User: What is the target, and where does the binder sit?

Expert: It is a blue (type 1) copper domain-containing protein from Pseudomonadota. The binder, a nanobody, sits across a patch of loop, strand and helix.

User: Here are the sequences, each numbered sequentially rather than by an antibody scheme.

Target: MKTIKSLLLVLGLSPMLVWAAGSMEGHASPASASKSAAGQPGKPAKVSRTVNVTMSDTMRFAPDSIQVKRGETVRFVVRNVGKVEHEMVIGTAAELKEHAQMMRSMPDAKHPTPNQITLAPGKQGTLVWQFDGPGTVEFACLVPGHFEAGMVGKVAVK

Starting nanobody: QVQLVESGGGLVQPGGRLRLSCAASGFGFRPIVMQWYRQSPGTERELVAAINLETGDTDYGDSVKGRFTISRDNAKTTVYLEMNSLKPEDTATYYCSAGTRYRRYWGRGTQVTVSS

Backbone model:
């Protein structure tokens, strides 16, 4: 038996507590980024496989097409092999387009979110994501100009 | 007014070679990247090759590495795809793409058919 907190956490997941949690605006990223048609942040203990992704100055992810199973949690090991900054942002096509437009108008307003990793030249990092629904999820570099130049990849969730 | 015009497609036997060209015009500035994509009926468009027009850095799809070479002539704003050791699996419509900081442009495509 771990703790009484485990029982409180179960009660805290009630629909009414979810309504109350929506009033915490100090952390804008968890609510919108954690639950979308694109999936949600993955738990490291649930990772079923690791995918290596490179980002290059040819405005390309390698691979740029990935197939996953519905409900699968994937660890992306992401490397920037270019000489400029790149990032991997997971989302729906609509979310990424909207985010890209925001970055062009307010490039300094960006805050870290669980659905993305931003890497300086030569750096590596990890992004753990759970793919919930069937369909196509996208990933893109939203450094201004890179999304527009076509730096996009797809995840087919089957 | 922006145009990307592909040429050099055709019918070739397995093991043969072709050279595709993509001439770009109507740009007020050089694109960041130019690319070749291909698509067979019933499939999604896939990346074949990409080149950064400023640095000359190149990248290739896995199925064409070692057989295809992308190159550029910035004075003519043209990219080329040298295709060697062609296979029936390379049969597709080949599309040129240009990526700028504002948007991506596409050509109309050129057909490559590899058949005995």
């Amino acid at each position: 038996m771990k703790t009484i907190k485990s029982l409180l956490l179960v009660l805290g997941l009630s629909p009414m507590l979810v309504w109350a949690a929506g009033s915490m605006e100090g952390h804008a990223s968890p609510a919108s980024a954690s639950k979308s048609a694109a999936g949600q942040p993955g738990k490291p203990a649930k990772v079923s496989r690791t995918v290596n992704v490179t980002m290059s100055d040819t405005m390309r992810f390698a691979p740029d097409s990935i197939q996953v199973k519905r409900g699968e949690t994937v660890r992306f090991v992401v490397r920037n092999v270019g000489k400029v900054e790149h990032e991997m942002v997971i989302g729906t096509a609509a979310e990424l387009k909207e985010h890209a437009q925001m970055m062009r108008s307010m490039p300094d307003a960006k805050h870290p979110t669980p659905n993305q990793i931003t890497l300086a030249p030569g750096k590596q990092g990890t992004l753990v994501w759970q793919f919930d629904g069937p369909g196509t999820v996208e990933f893109a570099c939203l450094v201004p100009g890179h999304f527009e130049a076509g730096m996009v990849g797809k995840v087919a969730v089957k | 007014q922006v145009q990307l015009v592909e040429s050099g497609g055709g019918l070739v036997q397995p093991g043969g070679r072709l050279r595709l060209s993509c001439a770009a015009s109507g740009f007020g500035f050089r694109p960041i990247v130019m690319q070749w994509y291909r698509q067979s009926p019933g499939t999604e468009r896939e990346l074949v090759a990409a080149i950064n027009l400023e640095t000359g850095d190149t990248d290739y799809g896995d199925s064409v590495k070692g057989r295809f070479t992308i190159s550029r002539d910035n004075a003519k704003t043209t990219v080329y795809l040298e295709m060697n050791s062609l296979k029936p699996e390379d049969t597709a419509t080949y599309y040129c793409s240009a990526g700028t900081r504002y948007r991506r442009y596409w050509g109309r495509g050129t057909q490559v058919t590899v058949s005995s």

What meets what?

Expert: The binder's CDR1, CDR2 and framework meet the target's Asp57 through Arg60, while CDR3 meets its Glu148 through Gly150. All structures and binding outcomes here are computed predictions, and none has been measured. Each mutant is built on, and compared with, the best design so far.

User: Binder Ile32 rests on target Met59, and binder Arg101 grazes target Gly145 and Glu148. True or false: asparagine in place of Ile32, with serine in place of Arg101, changes binding very little.

Expert: False; predicted binding deteriorates sharply. No reliable pose emerges. Losing a hydrophobic partner for the methionine may matter, but the substitutions cannot be separated.

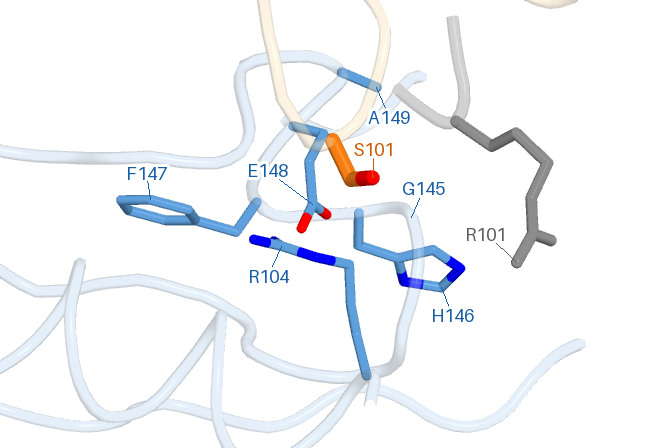
Serine at binder 101, overlaid on the earlier pose near target Gly145 and Glu148, with old side chains gray, new orange and target residues blue. Here and below, any dashes link polar atoms that lie close in one sampled model; only those that persist from model to model count as bonds in the text.

User: Binder Gly99 just brushes target Ala149. Would you keep or drop a mutant with alanine in its place?

Expert: Drop it; predicted binding suffers. The alanine packs against Ala149, but binder Thr100 loses its backbone hydrogen bond there, and binder Ile32 trades target Met59 for Gly145. In this setting, the methyl seems to disturb its neighbors.

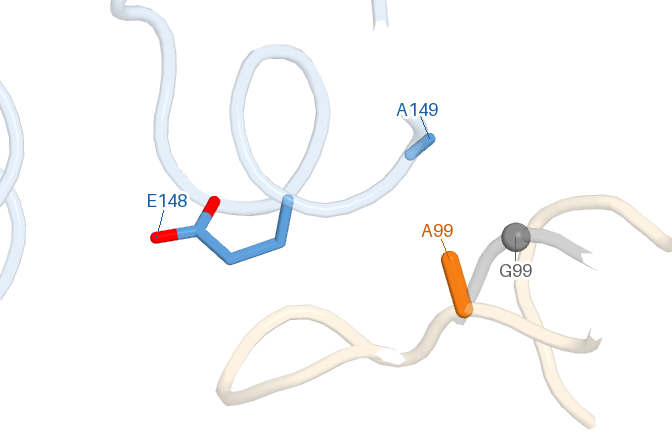
Alanine at binder 99, with target Glu148 and Ala149.

User: Binder Thr58 skims the target's own Thr58, and binder Thr100 has that backbone bond. How does serine in place of Thr58, with alanine in place of Thr100, look?

Expert: Poor; modelled binding deteriorates. The serine keeps its light contact, but the alanine only grazes target Glu148 and Ala149. The missing bond may be the cost, perhaps through a changed loop shape.

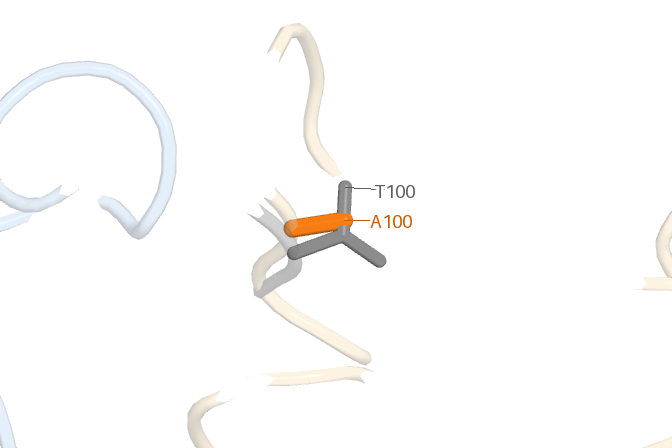
Alanine at binder 100, with no target residue close enough to draw.

User: Binder Asp57 lies near target Asp57, while binder Arg101 and Arg103 both brush target Glu148. Tell me whether affinity rises or falls with isoleucine in place of Asp57, glutamate in place of Arg101 and glycine in place of Arg103.

Expert: Predicted affinity rises, making this the best design so far. Ile57 grazes target Thr58, Glu101 comes lightly against target Arg104, and Gly103 still brushes Glu148. Relief of the aspartates' repulsion and a better charge match at 101 are plausible reasons, though neither is isolated.

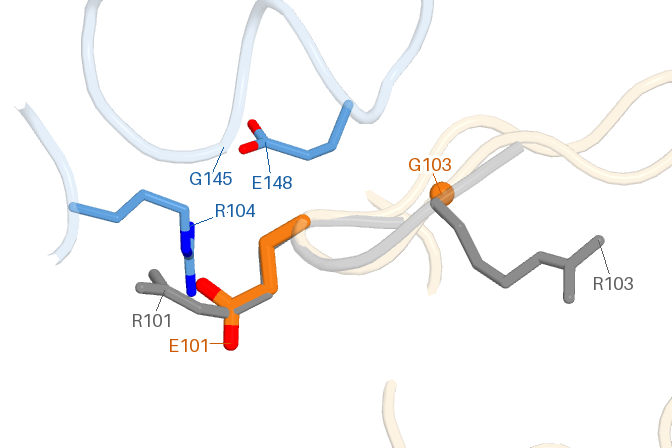
Glutamate at binder 101 and glycine at 103, with target Arg104, Gly145 and Glu148.

User: Binder Asn52 hydrogen-bonds to the backbone of target Asp57. Is isoleucine in its place likely to be harmful?

Expert: No, it is predicted to help, and it carries forward. The pose shifts, and Ile52 packs against target Met59 and Val84. Binder Gln35 gains a hydrogen bond to the backbone of target Thr58, while binder Asp59 loses its salt bridge to target Arg60. Covering two hydrophobic side chains probably outweighs the polar losses.

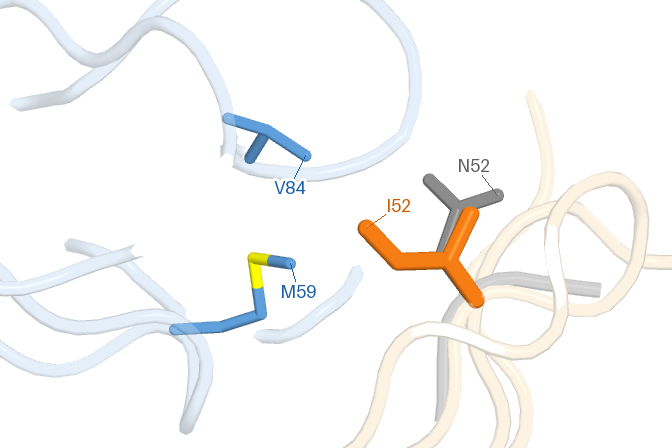
Isoleucine at binder 52, with target Met59 and Val84.

User: Binder Thr100 now grazes target Glu148, Glu101 hydrogen-bonds through its backbone to target Arg104, and binder Arg104 lies against target Glu148 and Ala149, bonding to the latter's backbone. How would binding shift with isoleucine in place of Thr100, threonine in place of Glu101 and tyrosine in place of Arg104?

Expert: It is expected to weaken greatly, and no dependable pose is found. Tyrosine may be unable to reproduce the arginine's hydrogen bonding, though any of the three could contribute.

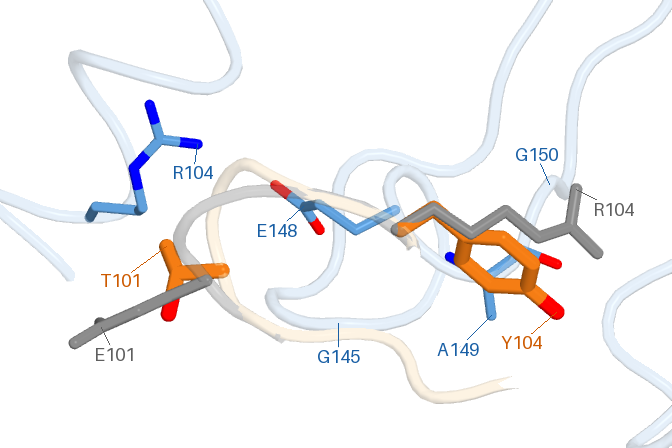
Threonine at binder 101 and tyrosine at 104, overlaid near target Arg104, Glu148 and Ala149.

User: True or false: arginine in place of binder Thr100, with its light touch on target Glu148, changes binding very little.

Expert: True, as predicted. The arginine also just grazes Glu148, forming no salt bridge, and two contacts elsewhere lapse. Opposite charges apparently offer little without a close pairing. Thr100 stays.

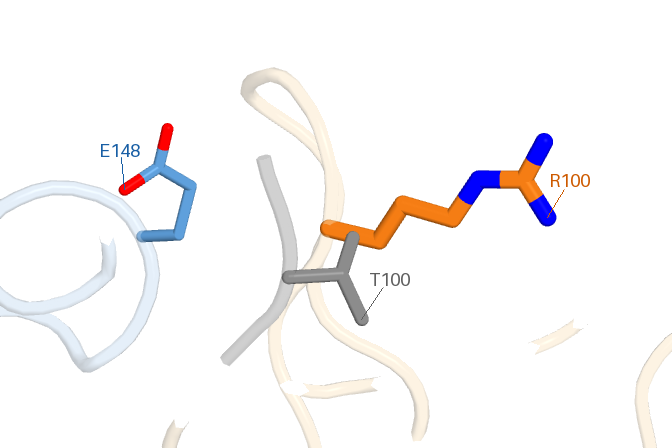
Arginine at binder 100, with target Glu148.

User: Binder Gly99 and Thr100 skim target Glu148, and binder Arg104 holds Glu148 and Ala149. Would you keep tyrosine in place of Gly99, lysine in place of Thr100 and phenylalanine in place of Arg104?

Expert: Drop them; modelled binding suffers badly, leaving no credible pose. A ring at 99 may be too bulky, and phenylalanine's side chain cannot donate the arginine's hydrogen bond.

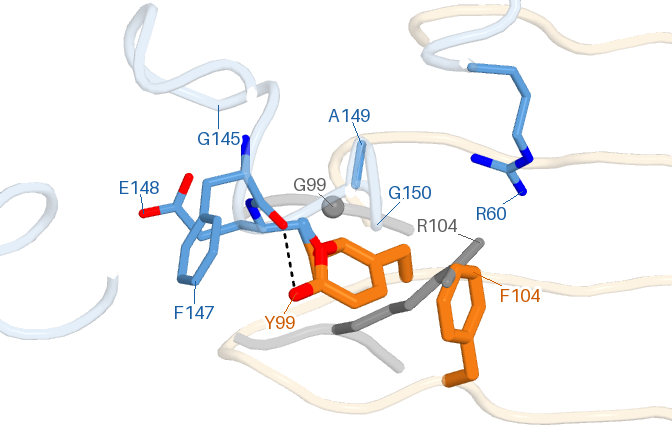
Tyrosine at binder 99 and phenylalanine at 104, with target residues including Glu148 and Ala149.

User: Binder Val33 packs against target Met59 and Ala149, and binder Gln35 bonds to the backbones of target Thr58 and Ala149. How does alanine in place of Val33, with asparagine in place of Gln35, look?

Expert: Very poor; predicted binding falls steeply. The pose shifts, both new residues keep only Ala149, and binder Ile52 leaves target Val84. The shorter side chains probably cannot span the two sides of the site.

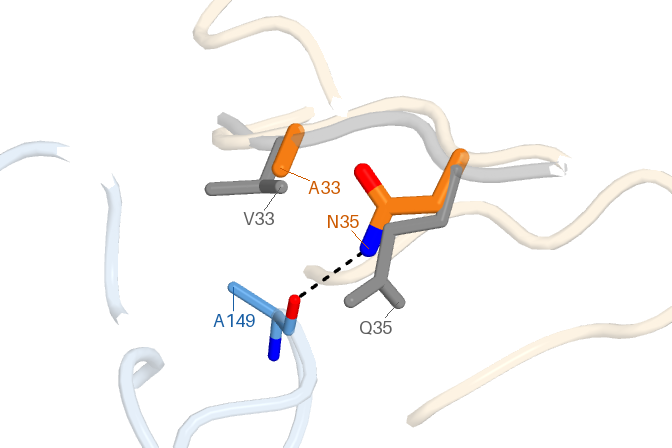
Alanine at binder 33 and asparagine at 35, with target Ala149.

User: Binder Glu54 has no steady target contact, and Gly99 brushes target Gly145, Glu148 and Ala149. Does affinity rise or fall with lysine in place of Glu54 and alanine in place of Gly99?

Expert: Computed affinity rises, so both join the best design so far. Ala99 packs against Glu148 and Ala149, binder Tyr102 settles against target Arg104, and Lys54 finds no steady partner. Alanine alone was unfavorable earlier, so either it suits the shifted pose or the lysine helps indirectly.

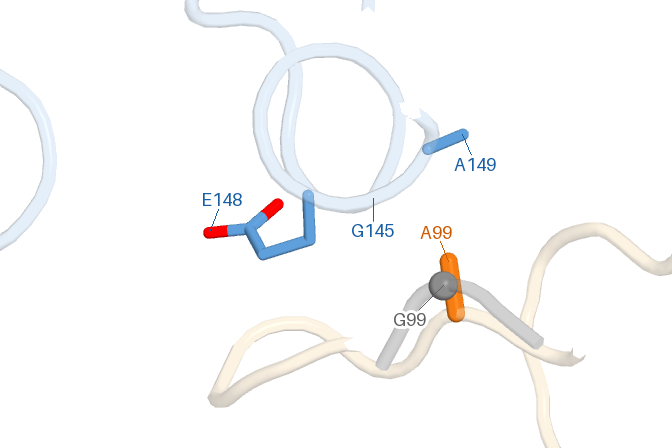
Alanine at binder 99, with target Gly145, Glu148 and Ala149.

User: Binder Ile52 covers target Met59 and Val84, and Ile57 rests on target Asp57 and Lys83. Is serine in place of Ile52, with glutamate in place of Ile57, likely to be harmful?

Expert: Yes, very harmful in the prediction. The pose shifts and both residues lie against target Asp57, where the glutamate bonds to the backbone but faces a like charge. Lost hydrophobic packing and renewed repulsion probably both count.

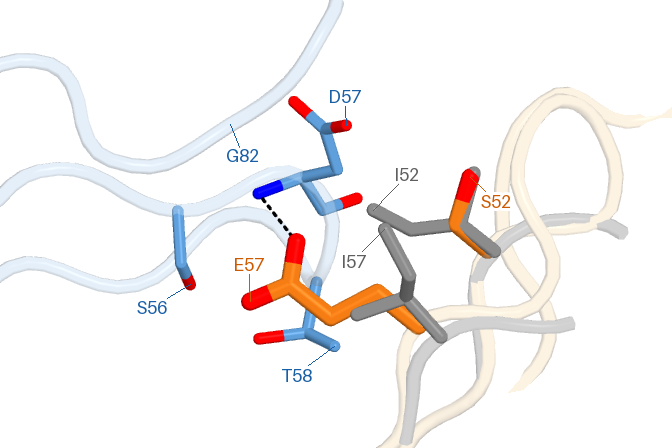
Serine at binder 52 and glutamate at 57, with target Ser56, Asp57, Thr58 and Gly82.

User: Binder Gln35 bonds to the target backbone at Thr58 and Ala149, binder Arg104 does so at Glu148 and Ala149, and Thr100 makes only glancing contact. How would binding shift with lysine in place of Gln35, histidine in place of Thr100 and tyrosine in place of Arg104?

Expert: It would likely weaken drastically; the prediction yields no trustworthy pose. Replacing two backbone-binding side chains at once may leave too little to position the nanobody.

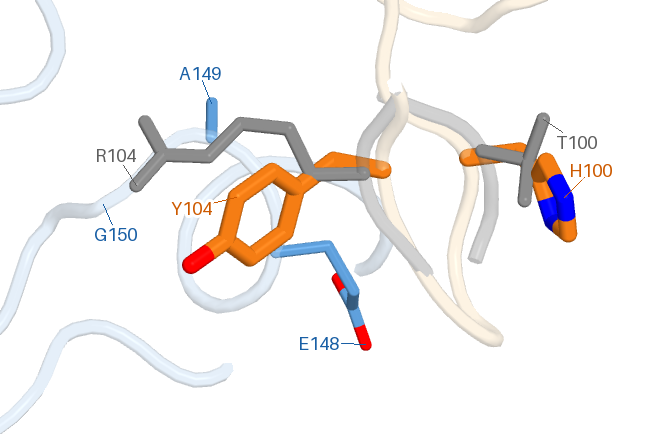
Histidine at binder 100 and tyrosine at 104, overlaid near target Glu148, Ala149 and Gly150.

User: Binder Gly103 skims target Glu148. True or false: lysine in its place changes binding very little.

Expert: True; predicted binding holds steady. The lysine is just as loosely engaged, which suggests a peripheral position. Gly103 stays.

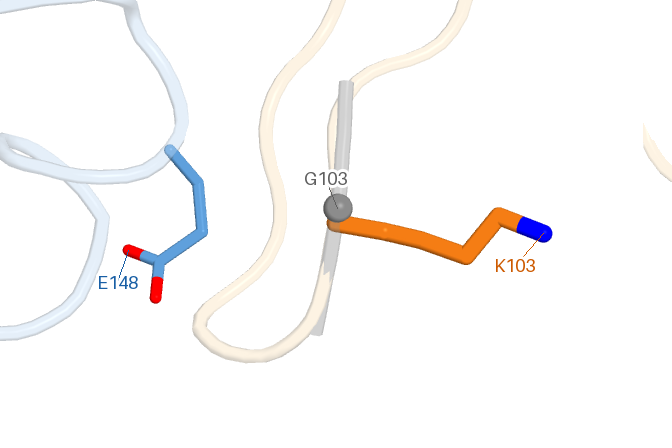
Lysine at binder 103, with target Glu148.

User: Binder Val33 contacts target Met59 and Ala149. Binder Asp59 lies against target Asp57 and Thr58, bonding to the former's backbone despite their like charges. Keep or drop glutamate in place of both Val33 and Asp59?

Expert: Drop it; expected binding suffers severely, with no convincing pose. Burying a charge against hydrophobic residues is a likely cost at 33, and the longer acid at 59 may add to it.

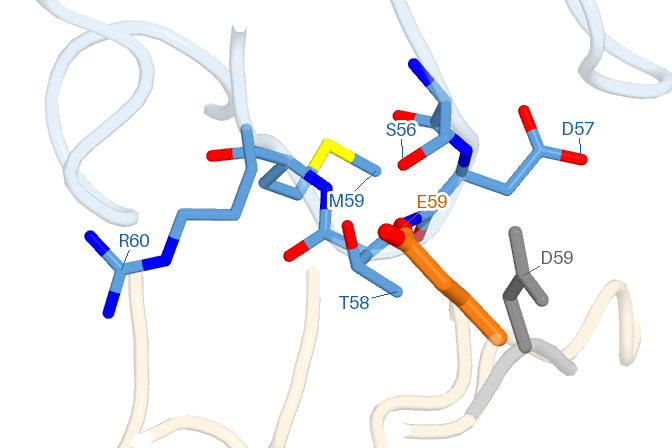
Glutamate at binder 59, overlaid near target Ser56 through Arg60.

User: Binder Gln35 links target Thr58 and Ala149, while Gly103 grazes target Glu148. How does histidine in place of Gln35, with lysine in place of Gly103, look?

Expert: Very poor; computed binding drops sharply. His35 keeps the Thr58 bond and packs against target Met59, but loses Ala149, as does binder Val33. Lys103 still only grazes Glu148 and was neutral alone, so the histidine is the likely cause.

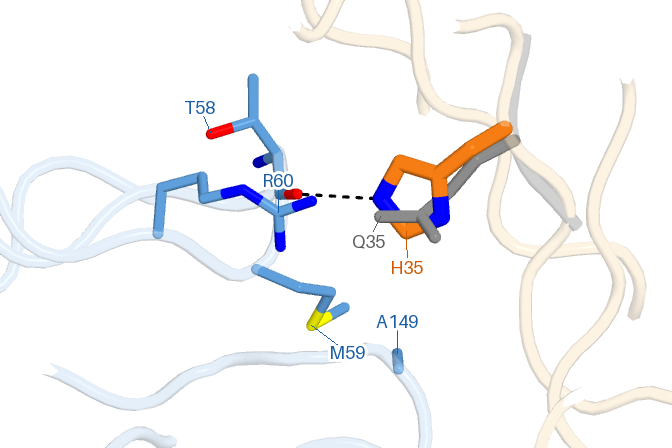
Histidine at binder 35, with target Thr58, Met59, Arg60 and Ala149.

User: Besides that Gln35 link, binder Ile57 rests on target Asp57 and Lys83, and Tyr102 on target Arg104. Is affinity gained or lost with aspartate in place of Gln35, lysine in place of Ile57 and arginine in place of Tyr102?

Expert: Much predicted affinity is lost. In a shifted pose, Asp35 forms a salt bridge with target Arg60, Lys57 has no steady contact and Arg102 merely brushes target Glu148. Binder Val33 leaves target Met59 and Ala149. The salt bridge apparently cannot repay the lost packing and backbone bonds.

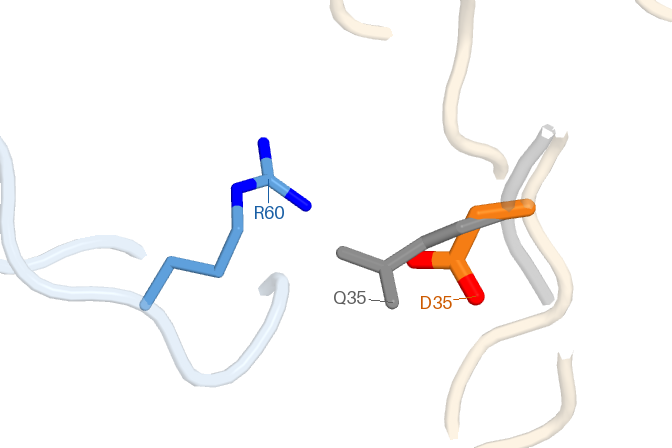
Aspartate at binder 35, with target Arg60.

User: Binder Asp59 contacts target Asp57 and Thr58, Gly103 skims target Glu148, and binder Arg104 holds Glu148 and Ala149. Is asparagine in place of Asp59, with serine in place of Gly103 and tyrosine in place of Arg104, likely to be harmful?

Expert: Yes, predicted binding is weaker. The nanobody docks differently: Asn59 moves to target Glu148 through Gly150, Ser103 grazes target Pro107 and Pro144, and Tyr104 packs broadly, hydrogen-bonding to target Gly145 and Glu148. These contacts do not themselves explain the decline.

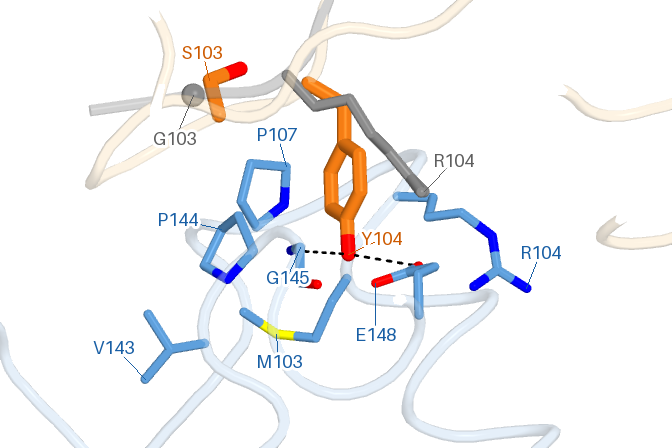
Serine at binder 103 and tyrosine at 104, with target residues including Pro144, Gly145 and Glu148.

User: Binder Tyr102 rests on target Arg104. How would binding shift with leucine in its place?

Expert: It would probably not shift. Leucine packs against the same arginine, suggesting that nonpolar bulk is enough here. Tyr102 stays.

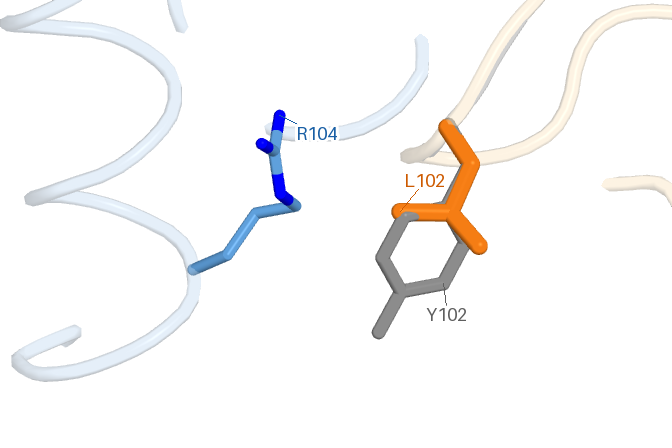
Leucine at binder 102, with target Arg104.

User: Which design is best overall?

Expert: The one carrying Ile52, Lys54, Ile57, Ala99, Glu101 and Gly103. It is predicted to bind far better than the starting nanobody, with a confidently modelled interface.

Its sequence: QVQLVESGGGLVQPGGRLRLSCAASGFGFRPIVMQWYRQSPGTERELVAAIILKTGITDYGDSVKGRFTISRDNAKTTVYLEMNSLKPEDTATYYCSAATEYGRYWGRGTQVTVSS

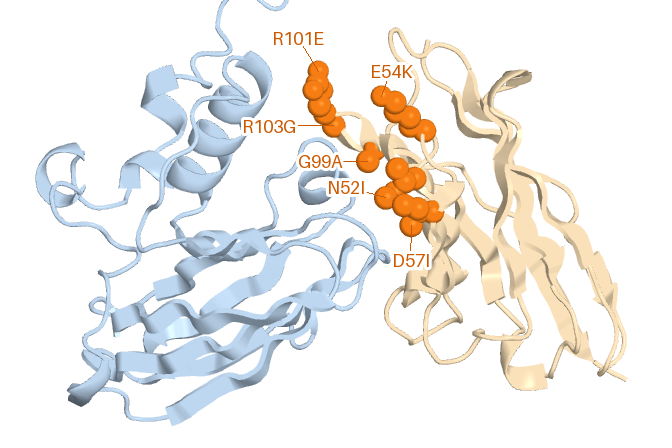
The final complex, with the target pale blue, the binder pale orange and changed side chains as orange spheres.

User: What does this target want from a binder?

Expert: The predictions favor hydrophobic packing combined with hydrogen bonds to the target's backbone. Binder Ile52 on target Met59 and Val84 has the clearest support, since it helps as a lone substitution. Binder Val33 covers target Met59 and Ala149, Ile57 offers an uncharged surface to target Asp57, and framework Tyr37 and Leu47 meet target Arg60.

Binder Gln35 has the reach to bond to both target Thr58 and Ala149, and binder Arg104 bonds to target Glu148 and Ala149. Every mutant replacing either fares worse, though always alongside other substitutions. Binder position 99 appears to suit a small residue, with alanine's value depending on context. Position 102 accepts tyrosine or leucine, and 100 and 103 tolerate a long basic side chain without gain.

The predictions argue against shortening or charging binder positions 33 and 35, making 52 small and polar, putting an acid at 57, or placing aromatic rings at 99 and 104.